Scientist: How does a small helical binder hold a surface that mixes exposed strand backbone, hydrophobic patches and charged side chains? The target is a transglycosylase from Eubacteriales, possibly just one domain of it.

Target sequence: MSKTICDKCGRKFTIKLHTKEKDNLQITYFKCPKCYEEYIVTVTDEELKKNMKEATLLRNKMLLDCNDKEAIRDYHVLKNKNFIRERELKKSI

Starting minibinder: DKEKIKAVAQIFLEVLKNNKGSSSSSLLKKMEKKLDSSDLSAGAAAFAAKIIKYFKIQGGSTADDLEELFKYLLEE

Co-folded model of the target and the binder:
């Protein structure tokens, strides 16, 4: 959908996202059509998916009650934990 | 790559400045539109796509949330 310029060969191309499964990881990526360089967008596992859905529920709880200090704290902690886990999963591949 | 993160941050922060008070979904749509008109490198585009997907899934795409994220990523 978006156009981009390959870091490796300079080819301008339209991004087309693909998903593959490897070692219980879901990897979302796109490729340069000329040099086949892969660009990883996200790496998730089932635990991270569950934790991201939990973060959504906490955010909704916060929006319904702006005085719910526990939900605010838990959302912030979980949001940061999720970002850290994705970075770790990306390093593992 | 801090340069790719900075390029994406500049785009997102510009959208945030120009659209104060907008809903999270409106902001994300405007960010996607701005990214489509930008000539980002593939690495920067992958990072931008990650950020968009991240906030669509778990929410929290207010201006403060995005500023906090970019501050963390840039360590500045």
């Amino acid at each position: 959908m978006s156009k981009t310029i390959c870091d490796k060969c300079g080819r301008k191309f339209t991004i087309k996202l693909h998903t593959k499964e490897k070692d219980n990881l879901q990897i979302t990526y796109f490729k340069c059509p000329k040099c086949y360089e892969e660009y990883i967008v996200t790496v998730t596992d089932e635990e991270l998916k569950k934790n991201m859905k939990e973060a959504t529920l906490l955010r909704n709880k916060m929006l319904l009650d702006c005085n719910d200090k526990e939900a605010i704290r838990d959302y912030h902690v979980l949001k940061n934990k999720n970002f850290i886990r994705e970075r770790e999963l990306k390093k593992s591949i | 790559d801090k340069e790719k993160i900075k390029a994406v941050a500049q785009i997102f922060l510009e959208v945030l400045k120009n659209n104060k008070g907008s809903s999270s979904s409106s902001l994300l749509k405007k960010m996607e539109k701005k990214l489509d008109s930008s000539d980002l490198s593939a690495g920067a585009a992958a990072f931008a796509a990650k950020i968009i997907k991240y906030f669509k899934i778990q929410g929290g795409s207010t201006a403060d949330d995005l500023e906090e994220l970019f501050k963390y990523l840039l360590e500045e």

Colleague: It has to match polar groups while covering the greasy ones. Every structure and binding effect here is a computer prediction, not a measurement.

Scientist: The first round puts methionine in place of Ser41, histidine in place of Asp65 and lysine in place of Glu68. What does that do?

Colleague: The binder's loop residue Ser41 makes a backbone hydrogen bond to target Thr4. On helix 4, Asp65 pairs with target Lys79 and Glu68 grazes His76. The variant scores level with the incumbent, our best design so far, which stays. Met41 rests on target Ile5 and Asp7, perhaps offsetting the lost bonds, while His65 and Lys68 touch little.

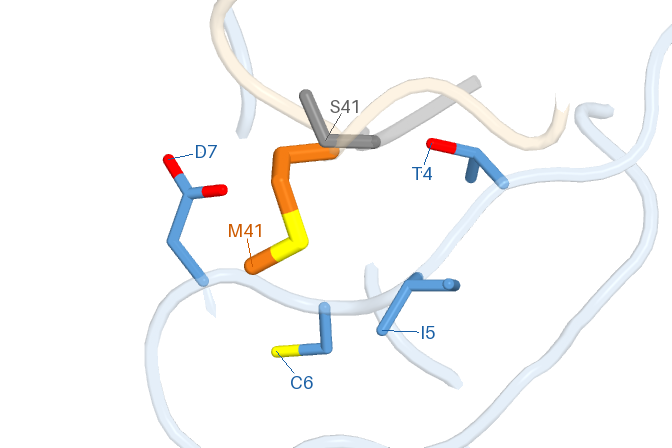
Methionine in place of Ser41 near target Thr4, Ile5 and Asp7, with the old side chain gray, the new one orange and target residues blue. Dashes in these pictures mark polar contacts in a single prediction; only those that persist from model to model count as bonds in the text.

Scientist: And glutamine in place of Ile11, serine in place of Gly43 and methionine in place of Tyr54?

Colleague: Ile11 has no steady target contact. On helix 3, Gly43's backbone bonds to target Asp7, and Tyr54 lies against Met52, Asn82 and Phe83. Again the result is about even. Ser43 adds a bond to Asp7 and Met54 trades Met52 for Glu86, but Asp65's salt bridge goes, so the changes may cancel.

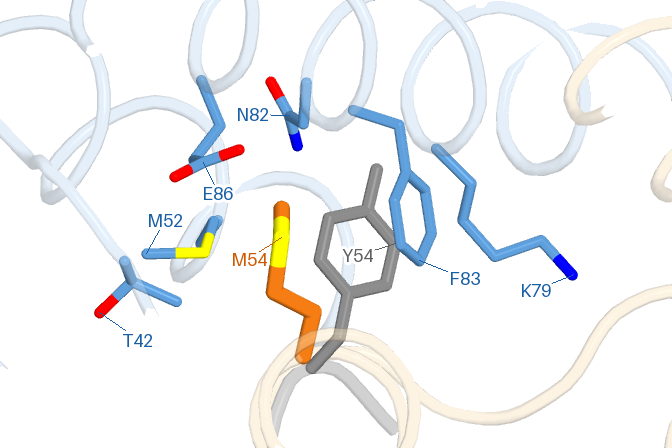
Methionine in place of Tyr54, with target Met52, Asn82, Phe83 and Glu86.

Scientist: What about tyrosine in place of both Leu40 and Gly43, with histidine in place of Lys53?

Colleague: Leu40's backbone bonds to target Thr4 and Ile5, Gly43's to Asp7, and Lys53 bonds to Thr28. This scores below the incumbent. The tyrosines keep those backbone bonds without adding packing, and His53 leaves Thr28 for Thr42. Binder Ala42 also loses its bond to Asp7, but no one edit can be blamed.

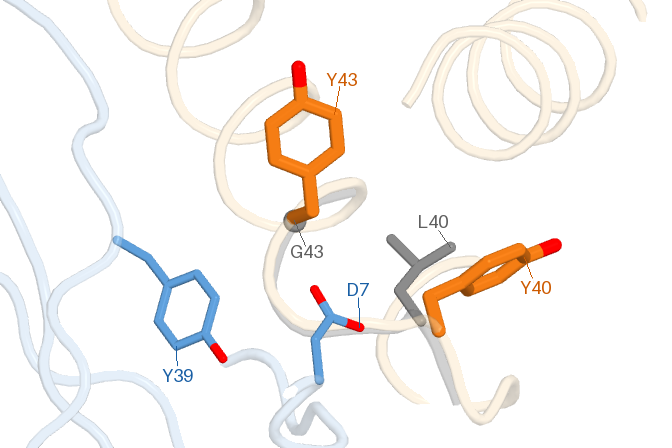
Tyrosine in place of Leu40 and Gly43, with target Asp7 and Tyr39.

Scientist: Serine in place of Gly43, alone?

Colleague: Starting from glycine's backbone bond to target Asp7, it makes no real difference. Serine adds another hydrogen bond there, which may merely replace one to water.

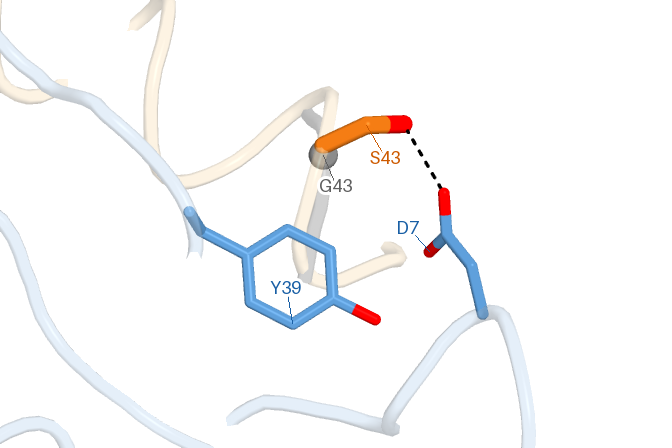
Serine in place of Gly43, with target Asp7 and Tyr39.

Scientist: Glutamate in place of Ala42?

Colleague: Ala42 bonds through its backbone to target Thr4, Ile5 and Asp7, and nestles against Phe30 and Tyr39. The variant falls far below the incumbent, with no reliable bound structure. A longer, charged side chain probably cannot fit that snug aromatic spot.

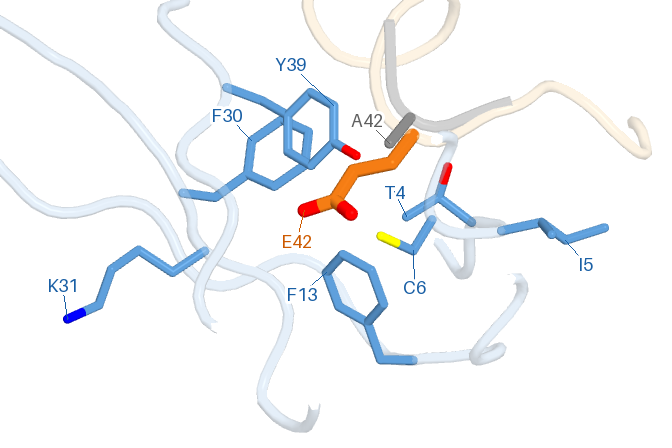
Glutamate in place of Ala42, laid onto the earlier pose, with target Thr4, Ile5, Phe30 and Tyr39.

Scientist: Glutamate in place of Gln58?

Colleague: Gln58, on helix 3, touches target Ala55 and Lys79 and hydrogen-bonds to Asn82. The two designs score alike. Glu58 bonds to Tyr75 instead, apparently a fair exchange.

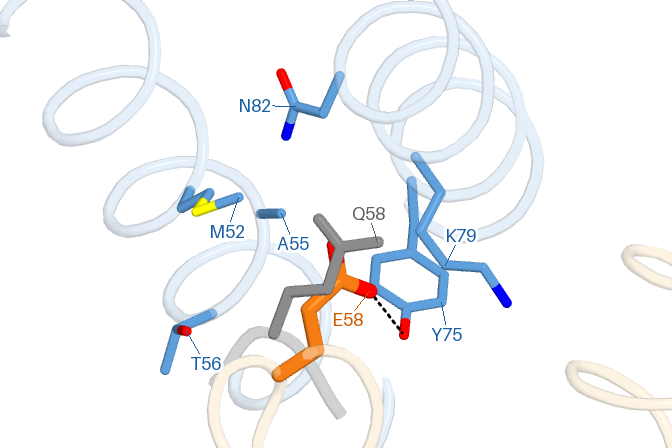
Glutamate in place of Gln58, with target Ala55, Tyr75, Lys79 and Asn82.

Scientist: Then leucine in place of Gln58?

Colleague: That removes the same amide from target Asn82, and it too is a tie. Leucine leans on Tyr75 and Lys79, and its backbone bonds to Arg59. The position seems to accommodate quite different chemistries.

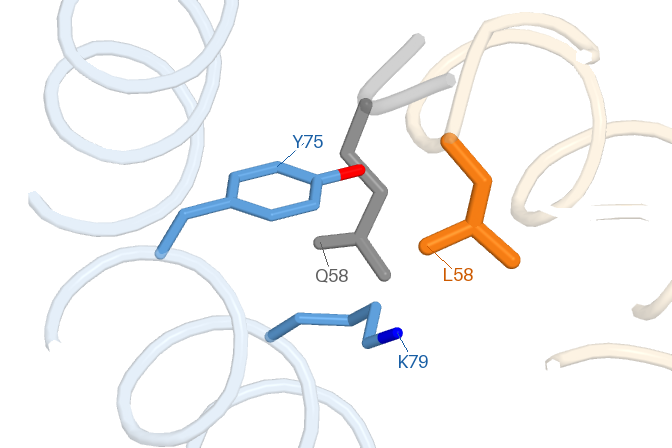
Leucine in place of Gln58, with the old binder laid onto the new pose, beside target Tyr75 and Lys79.

Scientist: Phenylalanine in place of Tyr54?

Colleague: Tyrosine's ring sits against target Met52, Asn82 and Phe83. The edit scores above the incumbent and is carried forward. Phe54 keeps those contacts and adds Glu86. It plausibly fills the patch without the cost of stripping water from a hydroxyl.

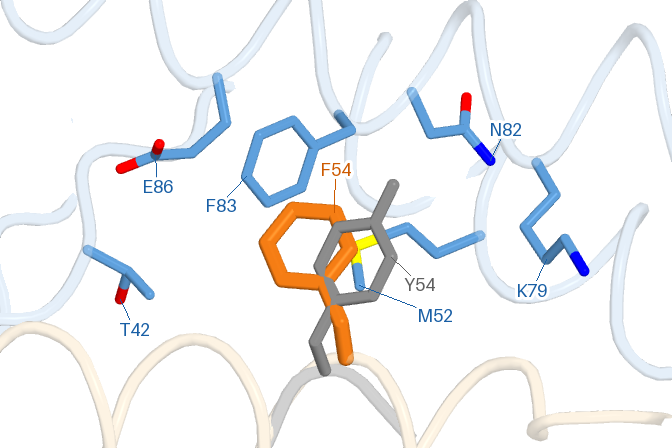
Phenylalanine in place of Tyr54, with target Met52, Asn82, Phe83 and Glu86.

Scientist: And phenylalanine in place of Tyr72?

Colleague: In the incumbent, this helix 4 tyrosine only brushes target Arg87. The score hardly moves, so the edit is dropped. Phe72 settles on Ile84, a suitable hydrophobic partner, though seemingly not enough to matter alone.

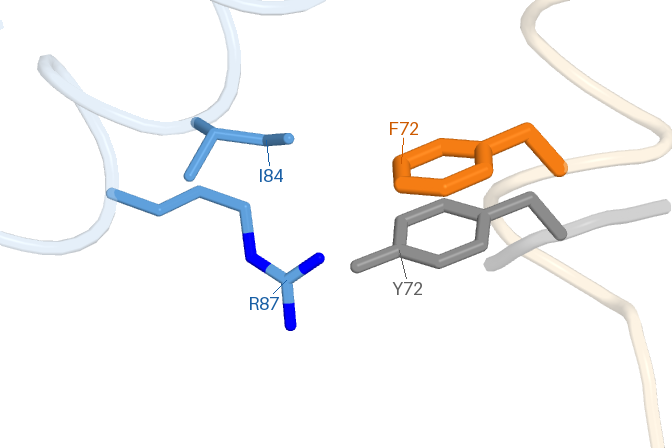
Phenylalanine in place of Tyr72, with target Ile84 and Arg87.

Scientist: Suppose phenylalanine in place of Tyr72 comes with lysine in place of Ala49 and glutamine in place of Glu76?

Colleague: Besides Tyr72's light touch, Ala49 on helix 3 contacts target Val41, and the terminal Glu76 pairs with Arg87. Together they score above the incumbent, and all are kept. Lys49 lies along Ile15 and Val41 and bonds to Ser2, Phe72 meets Ile84, and Gln76 hydrogen-bonds to Arg87. Lysine's greasy stem and polar tip may suit that strand surface, but its share isn't isolated.

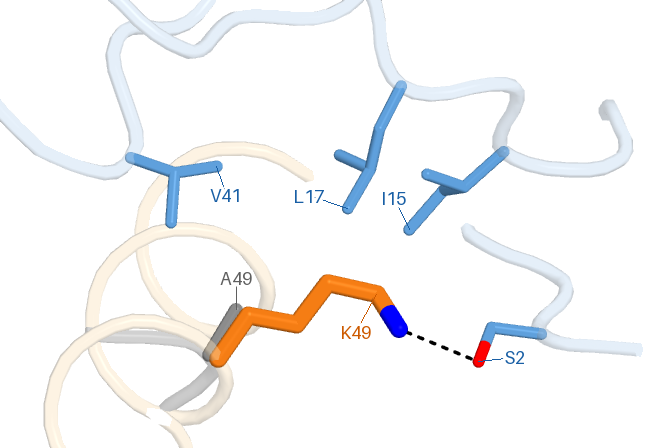
Lysine in place of Ala49, with target Ser2, Ile15, Leu17 and Val41.

Scientist: Next, leucine in place of Ala42, and arginine in place of both Glu68 and Gln76?

Colleague: Ala42 sits against target Phe30 and Tyr39, Glu68 now engages His76 and Lys79, and Gln76 bonds to Arg87. This lands far below the incumbent, and no dependable complex emerges. Leucine may crowd alanine's spot, as glutamate presumably does, and both arginines would face positive charges.

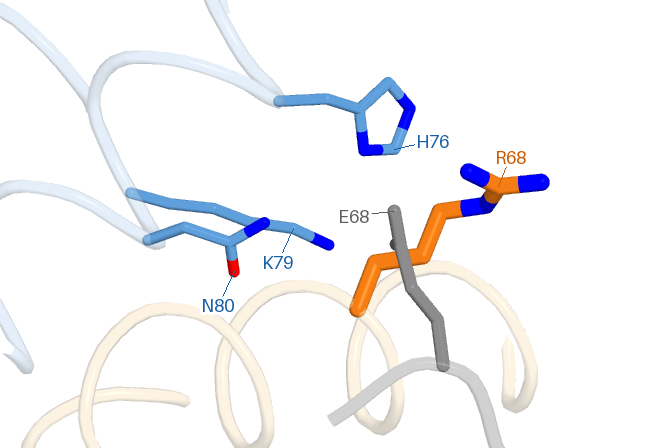
Arginine in place of Glu68, laid onto the earlier pose, with target His76, Lys79 and Asn80.

Scientist: Alanine in place of Leu69?

Colleague: Leu69 reaches from helix 4 to target Phe83. Shortening it scores far below the incumbent and leaves the binding arrangement uncertain. Leucine likely covers that ring, and may also brace the binder's own helices.

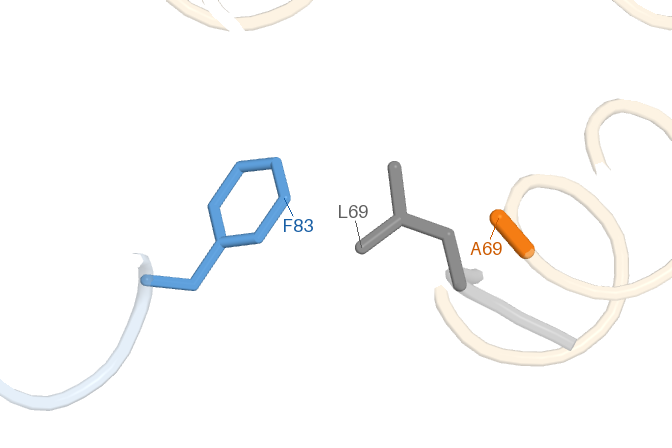
Alanine in place of Leu69, laid onto the earlier pose, with target Phe83.

Scientist: What of histidine in place of Ala45, glycine in place of Ala46 and threonine in place of Phe54?

Colleague: All are on helix 3. Ala45 skims target Thr4 and Ile15, Ala46 contacts Phe30 and Val41, and Phe54 covers the patch around Phe83. The incumbent scores above this variant. His45 gains packing on Ser2, Thr4 and Ile15, but Gly46 and Thr54 scarcely reach the target, and Leu40 loses its backbone bond to Ile5. Those losses probably outweigh the gain.

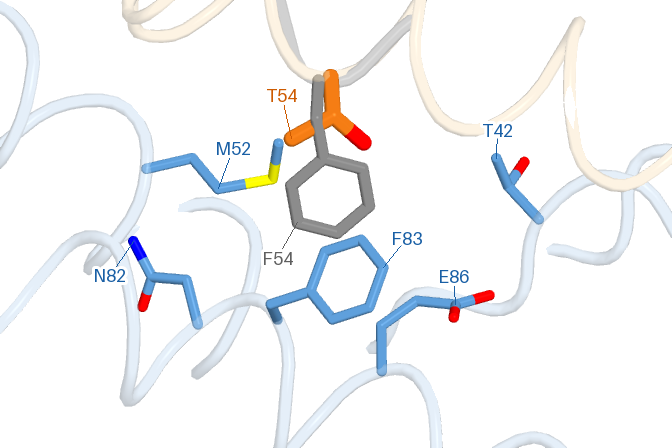
Threonine in place of Phe54, with target Met52, Asn82, Phe83 and Glu86.

Scientist: Leucine in place of Ser41, methionine in place of Ala46 and leucine in place of Lys50?

Colleague: Ser41 bonds to target Thr4 and Asp7, and Ala46 touches Phe30 and Val41. Lys50 runs across Val41 and Thr42 to a salt bridge with Glu86. The set scores below the incumbent. Leu41 meets Ile5, Met46 meets Phe30, Tyr39 and Ile40, and Leu50 meets Thr42, Phe83 and Glu86. The new packing apparently fails to repay the lost polar bonds.

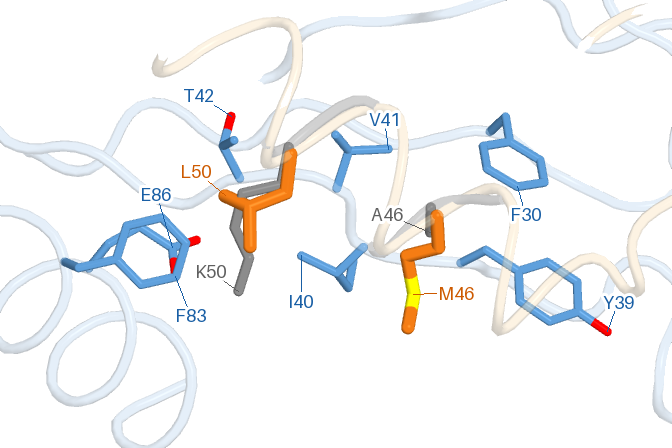
Leucine in place of Lys50 and methionine in place of Ala46, with target Phe30, Tyr39, Thr42, Phe83 and Glu86.

Scientist: Glutamate in place of Asp39, leucine in place of Ser61 and asparagine in place of Asp65?

Colleague: The loop's Asp39 pairs with target Lys12, Ser61 has no lasting contact, and Asp65 pairs with Lys79. The combination scores above the incumbent and replaces it. The longer Glu39 keeps its salt bridge and also packs against Lys12, which may help. Asn65 rests on His76, while Leu61 stays clear of the target.

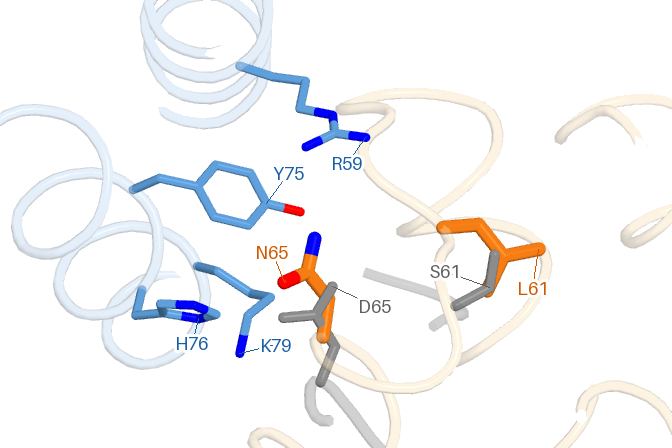
Asparagine in place of Asp65 and leucine in place of Ser61, with target Arg59, Tyr75, His76 and Lys79.

Scientist: And aspartate back in place of Asn65?

Colleague: Asn65 lies against target His76, and the reversal scores below the incumbent, so asparagine stays. The salt bridge to Lys79 returns, but distant contacts vanish, including binder Lys49 with Leu17 and Lys53 with Thr28. Asparagine thus helps in this design, perhaps by letting the whole binder seat differently.

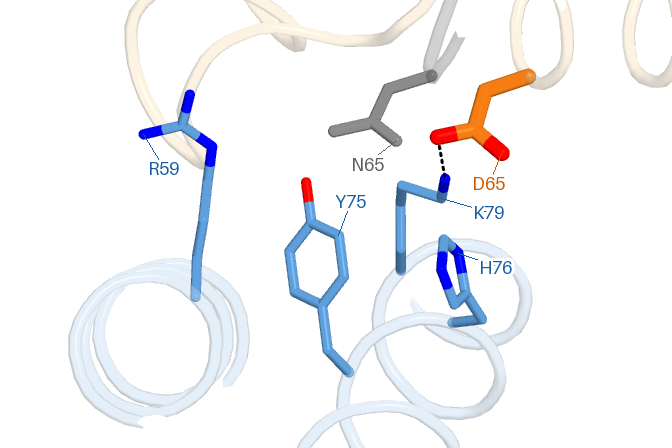
Aspartate in place of Asn65, with target Arg59, Tyr75, His76 and Lys79.

Scientist: Which design is best overall?

Colleague: The one carrying Glu39, Lys49, Phe54, Leu61, Asn65, Phe72 and Gln76. It scores far above the start, with a confidently modelled interface.

Final sequence: DKEKIKAVAQIFLEVLKNNKGSSSSSLLKKMEKKLDSSELSAGAAAFAKKIIKFFKIQGGLTADNLEELFKFLLEQ

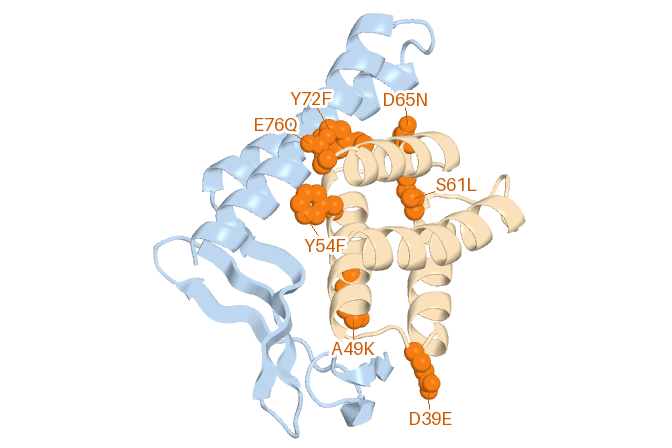
The whole final complex, target pale blue and binder pale orange, with side chains that differ from the start as orange spheres.

Scientist: So what does this target want?

Colleague: The predictions favor binder backbone at positions 40 to 43 bonding to target Thr4, Ile5 and Asp7, with a small alanine at 42 against Phe30 and Tyr39. Around target Phe83, they favor phenylalanine at 54 and leucine at 69. At 65, asparagine is preferred to aspartate despite the forfeited salt bridge. Glu39, Lys49 and Lys50 combine packing with polar bonds and look useful, though they change only alongside other edits. Position 58 is tolerant. The things to avoid are bulk or charge at 42, a short side chain at 69 and probably at 54, and assuming that any added contact improves predicted binding.